# Editing a minibinder against a thiamine-binding protein

The target is the thiamine-binding protein of Malacoplasma iowae, or possibly one domain of it: MKNATLSLKILRINHDKDIVFKMVDDVIDIIKNSNLNYLVGPSETTIDGNIDELMNLLSSIMNFVKESSDPVFISSQFYYQKRGITPLEEKIKNK

The starting design is a 70-residue minibinder: QSRAEVIDEVLDYAERYFGRFRDLRDYLDDSDDDDSSVSITFIIFIDSDGDYVIVAALRSSYADEERRRR

Predicted starting complex, target first:
């Protein structure tokens, strides 16, 4: 059951666009390979999961980012709902 | 389930993966609404050597808005 959403945004200090584009693309690939539902928005990427999955995903992203030698800020917002996020599929089950 | 238990659960996961969140409870202590979701934001700085630090933590609650919408 999914009980959390992670909104992730990478903020860099330098303005080298090529480095930023490559890092963002690689981070999105990490998210994609997690098989969690995600949405790439105009300023942040939102991922649905349980809290353990999302923390593990964030840890993987941080491990990747820290090898780049460029300083970055990561904004990570966790939206947690203890009773779970109600997917449309669960609501449809009661036909 | 109380809001303090939800906050503890999120901080326990964060401690497991980052090891730096033991003091964050004090930043989140003004949130006692227990019928809602929790939003916790961490601003993480990763320097050029690959070391990181949690530079900010923010908390918000959307309980009243969520309850009205059902």
């Amino acid at each position: 059951m999914k009980n959390a959403t992670l909104s992730l945004k990478i903020l860099r200090i330098n303005h080298d666009k090529d480095i930023v584009f490559k890092m963002v693309d690689d981070v999105i690939d990490i998210i994609k390979n997690s098989n969690l539902n995600y949405l790439v928005g105009p300023s942040e990427t939102t991922i649905d999961g349980n809290i353990d999955e999302l923390m593990n995903l964030l840890s993987s992203i941080m491990n990747f980012v820290k090898e780049s030698s460029d300083p970055v800020f990561i904004s990570s917002q966790f939206y947690y709902q203890k009773r779970g996020i109600t997917p449309l599929e669960e609501k449809i089950k009661n036909k | 389930q109380s809001r303090a238990e939800v906050i503890d659960e999120v901080l326990d996961y964060a401690e497991r993966y980052f090891g730096r969140f033991r003091d964050l409870r004090d930043y989140l202590d003004d949130s006692d609404d227990d019928d809602s979701s929790v939003s916790i934001t961490f601003i993480i700085f990763i320097d050029s050597d690959g070391d990181y630090v949690i530079v900010a933590a923010l908390r918000s609650s959307y309980a009243d808005e969520e309850r009205r919408r059902r």

The site combines a target strand, running from Val72 to Gln81, with a helical surface carrying Met55, Met62, Val65 and Lys66. The binder's first strand pairs with the target strand through backbone hydrogen bonds, while Phe18 on the binder's helix rests against target Met55.

All structures and binding changes here are computed, and none is confirmed by measurement. Each variant is built on the best design so far, the template, and its edits carry forward only if it comes out ahead.

## Glu9Asp and Ser39Asn

Binder Glu9 has no lasting contact with the target, and Ser39 hydrogen-bonds to target Gln77. Can the Glu9Asp, Ser39Asn variant out-bind the starting design? No, the prediction is a tie.

Asp9 also stays out of the interface. Asn39 keeps the hydrogen bond and leans against Gln77, so either polar side chain seems to serve.

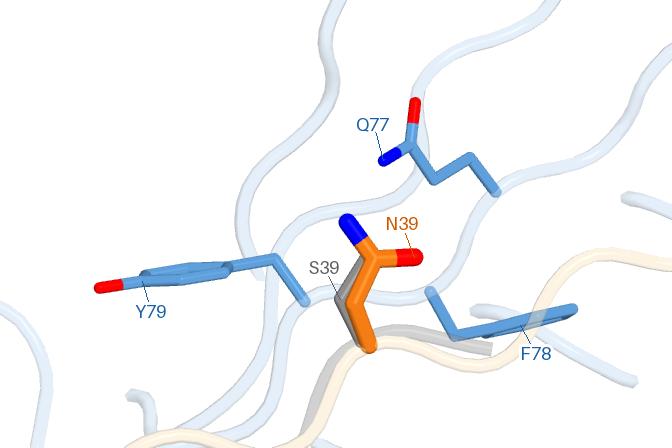
Ser39Asn, with the old side chain in gray, the new one in orange, and target Gln77, Phe78 and Tyr79 in blue. Each close-up shows one of several predicted models, with close polar atoms joined by dashes; the text counts only contacts that most of the models share.

## Tyr13Ser and Phe45Leu

Binder Tyr13, on the helix, makes no consistent contact, while Phe45, on the strand, touches target Ile13, Pro71 and Phe73. Would Tyr13Ser with Phe45Leu make a stronger or a weaker candidate? Neither; predicted binding seems equivalent.

Leu45 retains only Phe73, but binder Ser13 now meets target Met55 and binder Val10 meets target Ile51. The gains and losses may cancel.

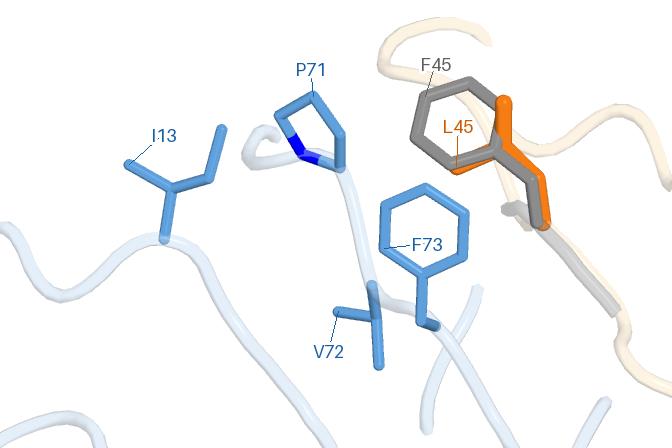
Phe45Leu beside target Ile13, Pro71, Val72 and Phe73.

## Tyr17His and Ile44Leu

The binder's helical Tyr17 has no regular partner. Its Ile44 contacts target Met62 and pairs with the backbone of Ile74. Do Tyr17His and Ile44Leu bring about stronger binding? No, predicted binding weakens.

The variant cannot be placed reliably on the target. Isoleucine branches at its beta carbon, which suits strands, so leucine may support the pairing less well, though His17 could also be responsible.

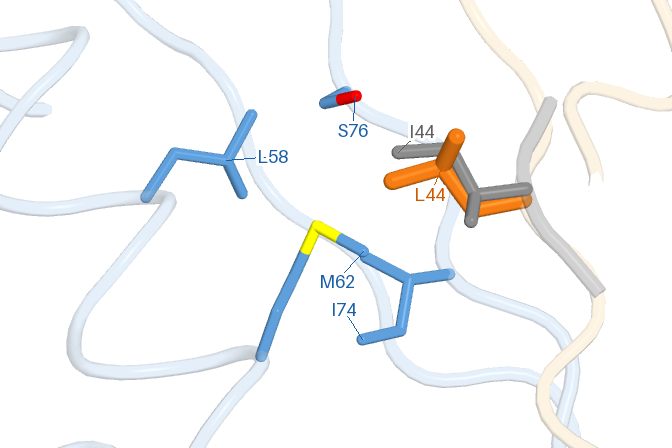
Ile44Leu with target Leu58, Met62, Ile74 and Ser76.

## Ile40Leu and Phe45Leu

Binder Ile40 pairs with the backbone of target Phe78, and Phe45 lies against target Ile13, Pro71 and Phe73. Compare the Ile40Leu, Phe45Leu variant with the template: which is predicted to bind more tightly? The variant, by a wide margin, and it becomes the template.

Leu40 keeps the pairing, and Leu45 touches target Ile13 and Phe73. The binder shifts, giving up some strand contacts, and its Arg3 now hydrogen-bonds to the backbone of target Val65 and Ser68. This new seating may explain the gain. Phe45Leu appeared earlier in a tie, which hints at a role for Ile40Leu, but neither edit is tested alone.

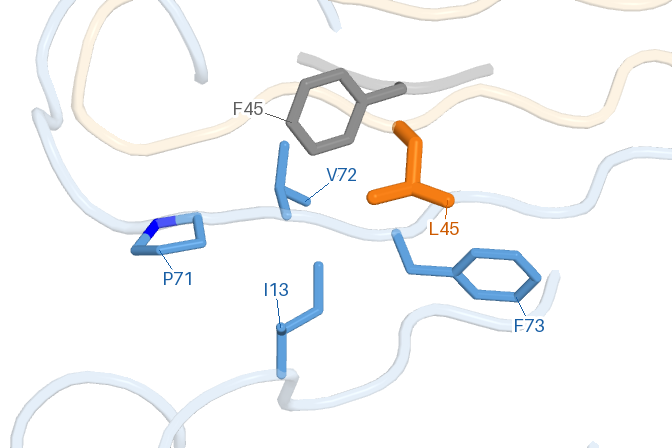
Phe45Leu among target Ile13, Pro71, Val72 and Phe73.

## Arg3Gln and Ile7Trp

On the binder's helix, Arg3 hydrogen-bonds to the backbone of target Val65, Ser68 and Asp70, and Ile7 sits against target Met62 and Lys66. Is Arg3Gln with Ile7Trp an upgrade? No, it is a large predicted downgrade.

Gln3 only grazes target Asp52, Trp7 lands on target Met55, and binder Asp8 loses its salt bridge to target Lys66. The start of the helix has moved, perhaps because it lacks arginine's hydrogen bonds or because tryptophan is too bulky.

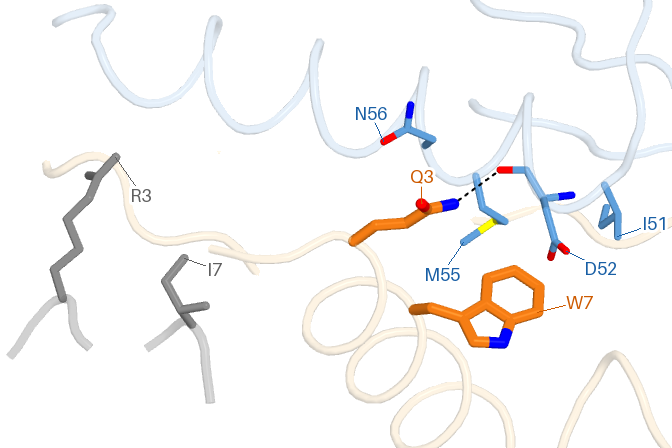
Arg3Gln and Ile7Trp near target Ile51, Asp52, Met55 and Asn56, with the old binder laid onto the new pose.

## Arg3Glu and Asp35Gly

Binder Arg3 holds the target backbone where a helix gives way to a loop, and binder Asp35 forms a salt bridge with target Arg83. Would Arg3Glu and Asp35Gly help or hurt the interaction? Hurt, and badly, according to the prediction.

No dependable bound structure emerges. Glutamate cannot donate hydrogen bonds to backbone carbonyls as arginine does, and glycine removes a charge while loosening the binder's loop. Either could be costly.

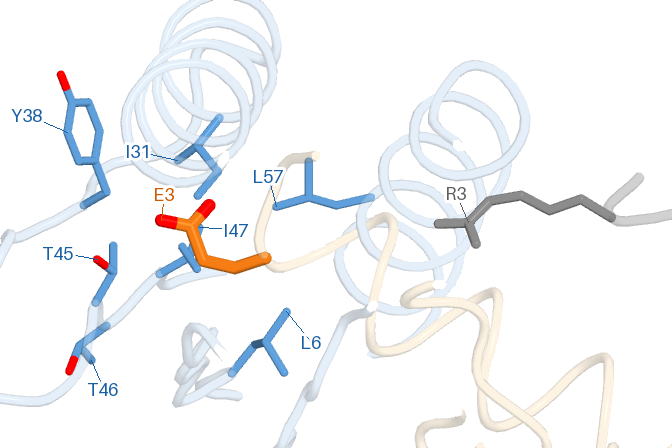
Arg3Glu, with the variant laid onto the earlier pose and target residues including Leu6, Ile31, Tyr38 and Leu57.

## Asp35Glu and Val38Ala

Asp35, in the binder's loop, pairs its charge with target Arg83, while binder Val38 bonds backbone to backbone with target Tyr80. Can the Asp35Glu, Val38Ala variant out-bind the template? Yes, it is predicted to, and it takes over as the template.

Glu35 keeps the salt bridge and also lies against Arg83, plausibly through its extra reach, while Ala38 preserves the pairing. Binder Arg25 gains a salt bridge to target Asp52 and Leu40 settles against target Phe78, although Ile44 leaves target Met62. The two edits' contributions cannot be separated.

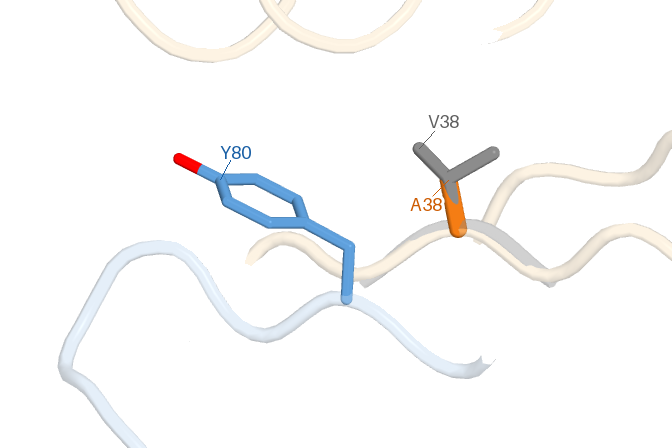
Val38Ala next to target Tyr80.

## Leu28Val and Asp34Glu

Binder Leu28 and Asp34 both engage target Lys82, the first through a backbone hydrogen bond and the second through a salt bridge. Would Leu28Val with Asp34Glu make a stronger or a weaker candidate? Much weaker, the prediction suggests.

Val28 contacts target Tyr80 instead, and Glu34 merely brushes Lys82 and Arg83. The bridge from binder Arg25 to target Asp52 also disappears. The hold on Lys82 seems to depend on geometry as well as charge.

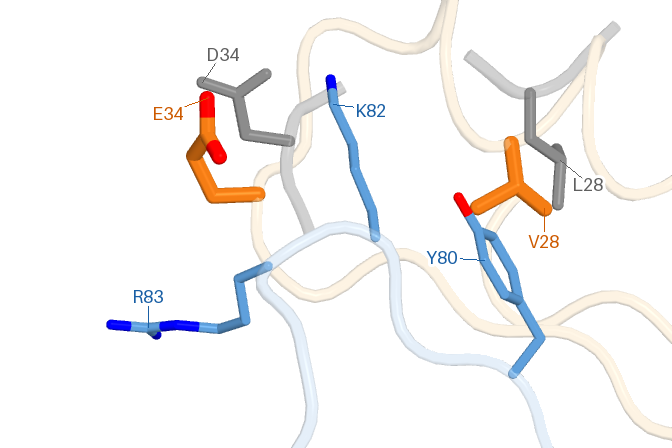
Leu28Val and Asp34Glu with target Tyr80, Lys82 and Arg83.

## Arg25Phe and Asp47Glu

The binder's helical Arg25 lies across target Ile51 and Tyr80 and bridges to Asp52, while its Asp47 skims target Pro71. Do Arg25Phe and Asp47Glu bring about stronger binding? No, computed binding weakens sharply.

Phe25 keeps the packing but cannot form a salt bridge, and Glu47 remains peripheral. Binder Asp34 also loses its bridge to target Lys82. The missing charge pairs are a likely cause.

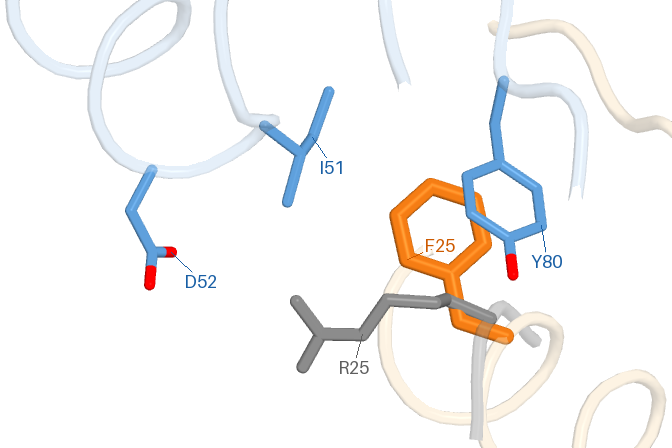
Arg25Phe beside target Ile51, Asp52 and Tyr80.

## Asp33Glu and Phe42Gln

Binder Asp33, in the loop, hardly reaches target Lys82. Phe42, mid-strand, pairs with target Ser76 and rests on Phe78. Between the Asp33Glu, Phe42Gln variant and the template, which is expected to bind more tightly? The template, by far.

The variant's position is too uncertain to read contacts from. A polar amide probably substitutes poorly for a ring beside target Phe78, though the loop edit may contribute.

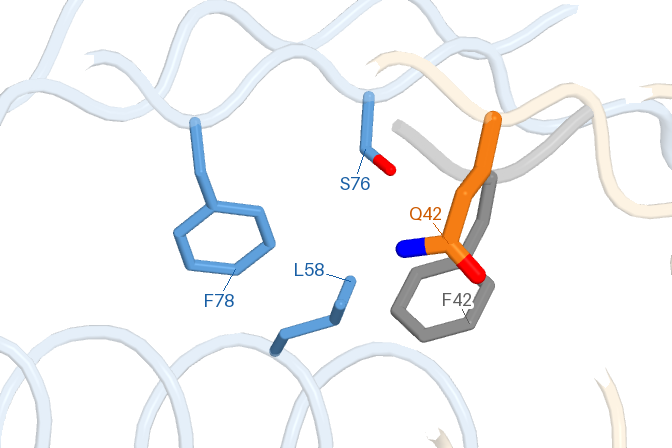
Phe42Gln with target Leu58, Ser76 and Phe78.

## Ile44Val and Asp47Thr

On the binder's strand, Ile44 pairs with target Ile74, and Asp47 sits at the fringe near target Pro71. Is Ile44Val with Asp47Thr an upgrade? No, it is a sideways move in predicted binding.

Val44 keeps the pairing and nestles against Ile74, while Thr47 stays marginal. Binder Phe42 trades its packing on target Phe78 for another hydrogen bond to Ser76. Valine shares isoleucine's beta branch, which may be why it is tolerated.

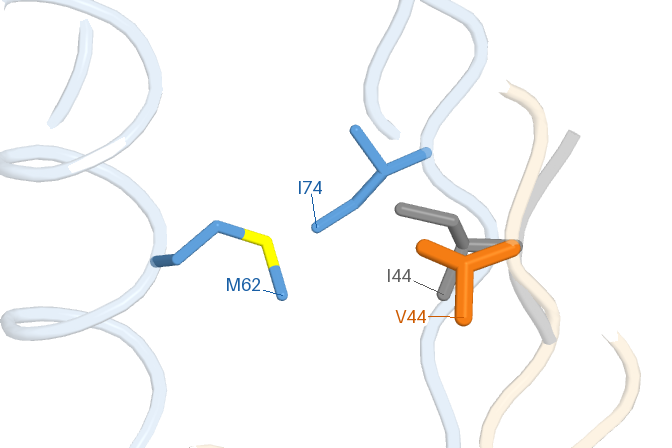
Ile44Val near target Met62 and Ile74.

## Asp29Thr and Phe42Thr

Binder Asp29, late in the helix, hydrogen-bonds to target Tyr80 and Lys82, and Phe42 sets its ring against target Phe78. Would Asp29Thr and Phe42Thr help or hurt? They are predicted to hurt a great deal.

There is no trustworthy bound arrangement to inspect. Threonine suits strands but cannot fill a phenyl ring's space, and at position 29 it may disturb the helix or its hydrogen bonds.

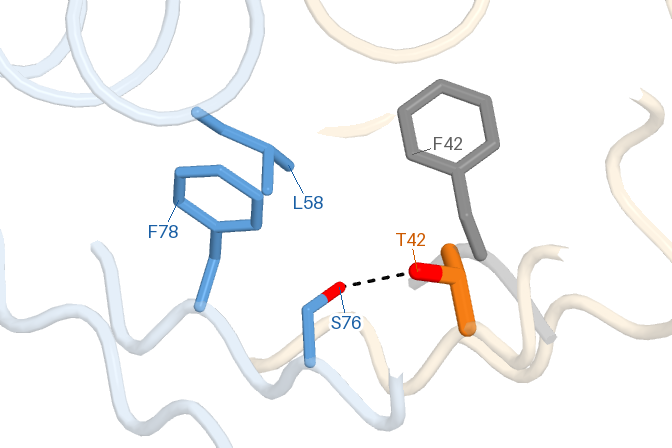
Phe42Thr beside target Leu58, Ser76 and Phe78.

## Ser36Ile and Ile44Lys

Binder Ser36 and Ile44 make backbone hydrogen bonds with target Lys82 and Ile74, respectively. Can the Ser36Ile, Ile44Lys variant out-bind the template? No, it falls far short in the prediction.

The variant finds no convincing placement. Lysine would put a charge near the target's nonpolar Met62 and Ile74, and isoleucine may restrict the shape of the binder's loop.

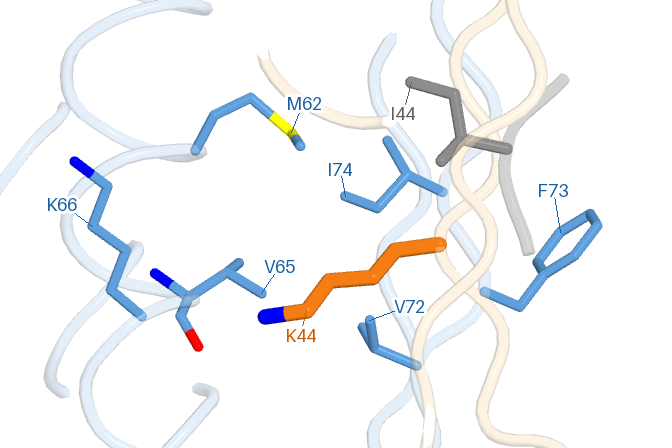
Ile44Lys near target Met62, Val65, Val72 and Ile74, with the variant laid onto the earlier pose.

## Leu40Met and Ile44Met

Binder Leu40 meets target Phe78 through both backbone and side chain, while Ile44 pairs with target Ile74. Would Leu40Met with Ile44Met make a stronger or a weaker candidate? Weaker, it seems from the prediction.

Both methionines keep those contacts, and Met44 adds packing against target Met62 and Ile74. However, binder Ile7 leaves target Val65, and Phe42 leaves Phe78. The contacts alone do not settle the cause, but flexible methionines may cost more to hold still.

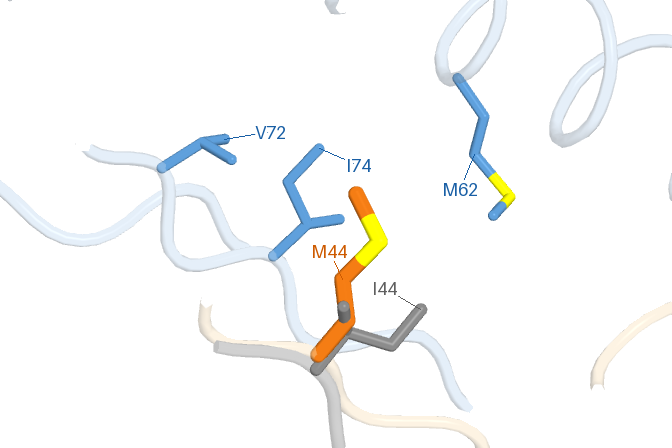
Ile44Met with target Met62, Val72 and Ile74.

## Glu35Gln and Thr41Asn

Binder Glu35 lies along target Arg83 in a salt bridge, and Thr41 lightly touches target Ser76 and Gln77. Do Glu35Gln and Thr41Asn bring about stronger binding? No; predicted binding roughly matches the template's.

Gln35 still rests on Arg83 and hydrogen-bonds to it, while Asn41 packs against Gln77. Reach and polarity may matter more than charge at position 35.

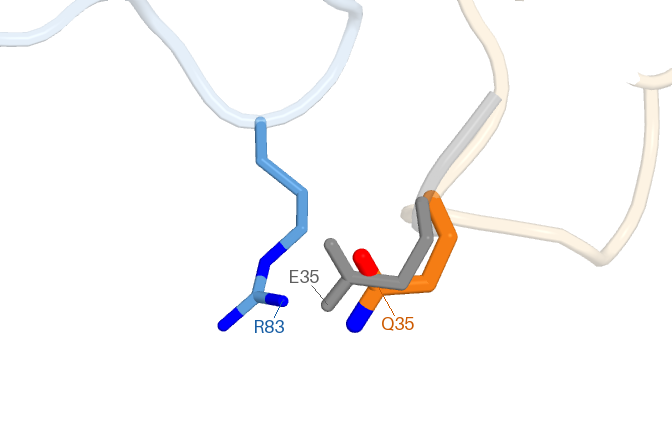
Glu35Gln next to target Arg83.

## Phe18Lys and Leu40Phe

Binder Phe18 contacts target Met55 and Phe78 from the helix, and Leu40 meets Phe78 from the strand. Set the Phe18Lys, Leu40Phe variant against the template: which is modelled to bind more tightly? The template, by a long way.

Lys18 still touches Met55 and hydrogen-bonds to target Ser59, and Phe40 keeps leucine's contacts. Yet neither Lys18 nor binder Phe42 packs against Phe78, suggesting that added charge or bulk disrupts this hydrophobic cluster.

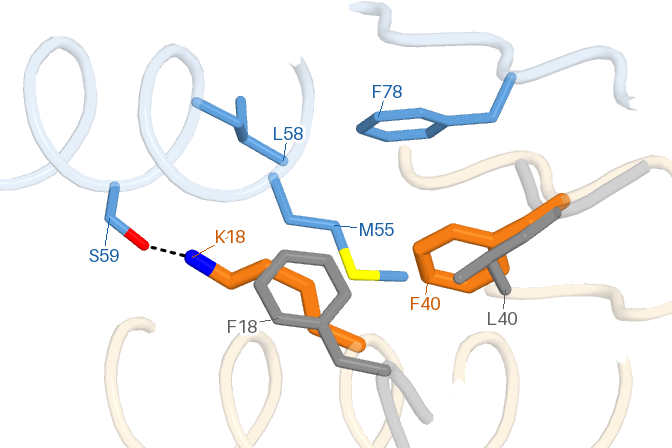
Phe18Lys and Leu40Phe among target Met55, Leu58, Ser59 and Phe78.

## Arg3Val and Ile46Leu

Binder Arg3 bonds to the backbone of target Val65, Ser68 and Asp70, while Ile46 pairs with and leans on target Val72. Is Arg3Val with Ile46Leu an upgrade? No, it is a steep downgrade in computed binding.

The binder moves, bringing Val3 against target Ser59, Met62 and Asn63. Leu46 keeps its pairing but packs against target Val65 and Lys66. The new packing apparently cannot replace arginine's hydrogen bonds.

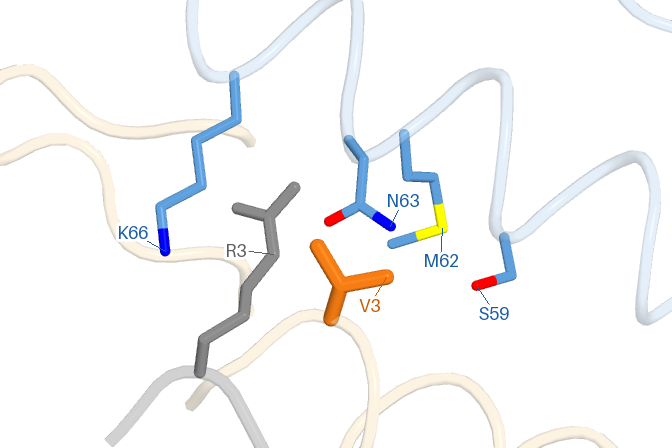
Arg3Val near target Ser59, Met62, Asn63 and Lys66, with the old binder laid onto the new pose.

## Arg3Asn and Ser37Ala

Binder Arg3 reaches the target loop around Ser68, and Ser37 touches target Tyr79. Would Arg3Asn and Ser37Ala help or hurt? Hurt severely, as modelled.

Ala37 keeps its contact, but Asn3 hydrogen-bonds to target Ser59 and Ser60 instead, and binder Ile7 loses target Val65. Asparagine is probably too short, and lacks the charge, to do arginine's job.

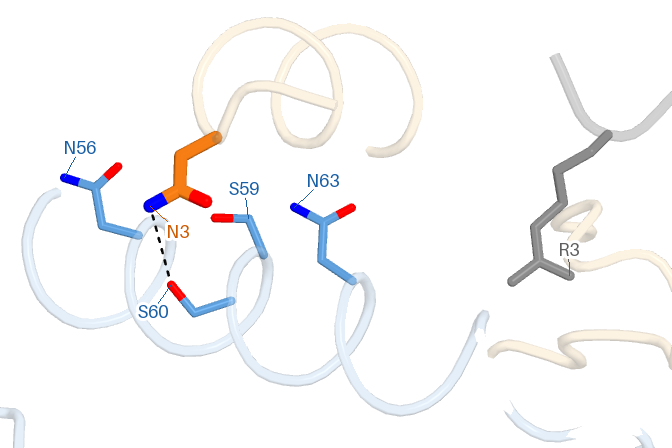
Arg3Asn near target Asn56, Ser59, Ser60 and Asn63, with the old binder laid onto the new pose.

## Phe18Lys and Leu28Val

Binder Phe18 spans target Met55 and Phe78, while Leu28 makes a backbone hydrogen bond to target Lys82. Can the Phe18Lys, Leu28Val variant out-bind the template? No, it is predicted to fall far short.

Lys18 retains only Met55, Val28 turns to target Tyr80, and binder Arg25 loses its bridge to target Asp52. Both edits appeared in earlier large losses, so either may be harmful.

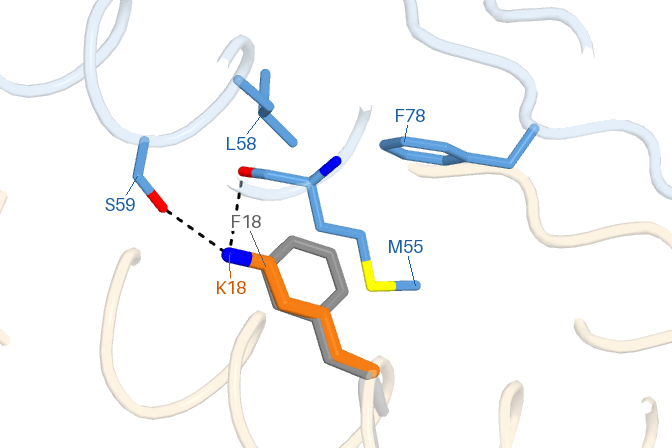
Phe18Lys beside target Met55, Leu58, Ser59 and Phe78.

## The resulting design

The overall best carries Asp35Glu, Val38Ala, Ile40Leu and Phe45Leu, and is predicted to bind far better than the start, with a confidently modelled interface.

Its sequence is: QSRAEVIDEVLDYAERYFGRFRDLRDYLDDSDDDESSASLTFIILIDSDGDYVIVAALRSSYADEERRRR

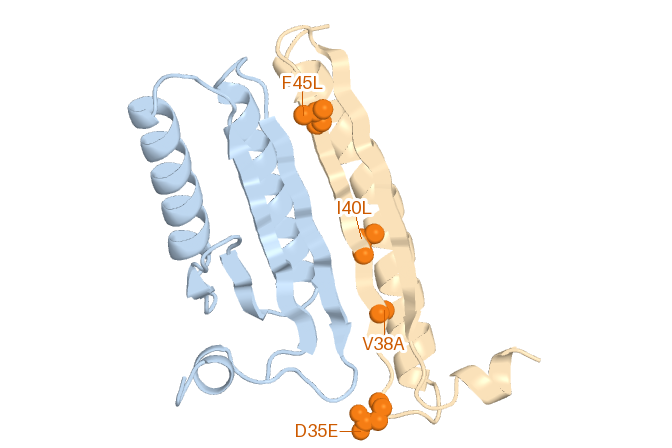
The whole complex, with the target in pale blue, the binder in pale orange and side chains that differ from the start as orange spheres.

## What this target wants from a binder

Because edits came in pairs, preferences at single positions are inferences. The predictions favor a binder strand whose positions 38, 40, 42, 44 and 46 pair with the target backbone from Tyr80 to Val72. Alanine suffices at 38, leucine suits 40 and 45, and beta-branched isoleucine or valine suits 44. Binder Phe18, Phe21, Leu40 and Phe42 form a hydrophobic cluster around target Phe78.

They also favor polar anchors at both ends of the binder's helix. Arg3 grips the target backbone around Ser68, and every variant replacing it fares far worse. Toward the other end and in the following loop, Arg25 pairs with target Asp52, Leu28 and Asp34 hold target Lys82, and glutamate or glutamine at 35 meets target Arg83.

The predictions disfavor polar or charged side chains at binder positions 18, 42 and 44, and swaps that give up an anchor, even when the replacement looks conservative or adds contacts elsewhere.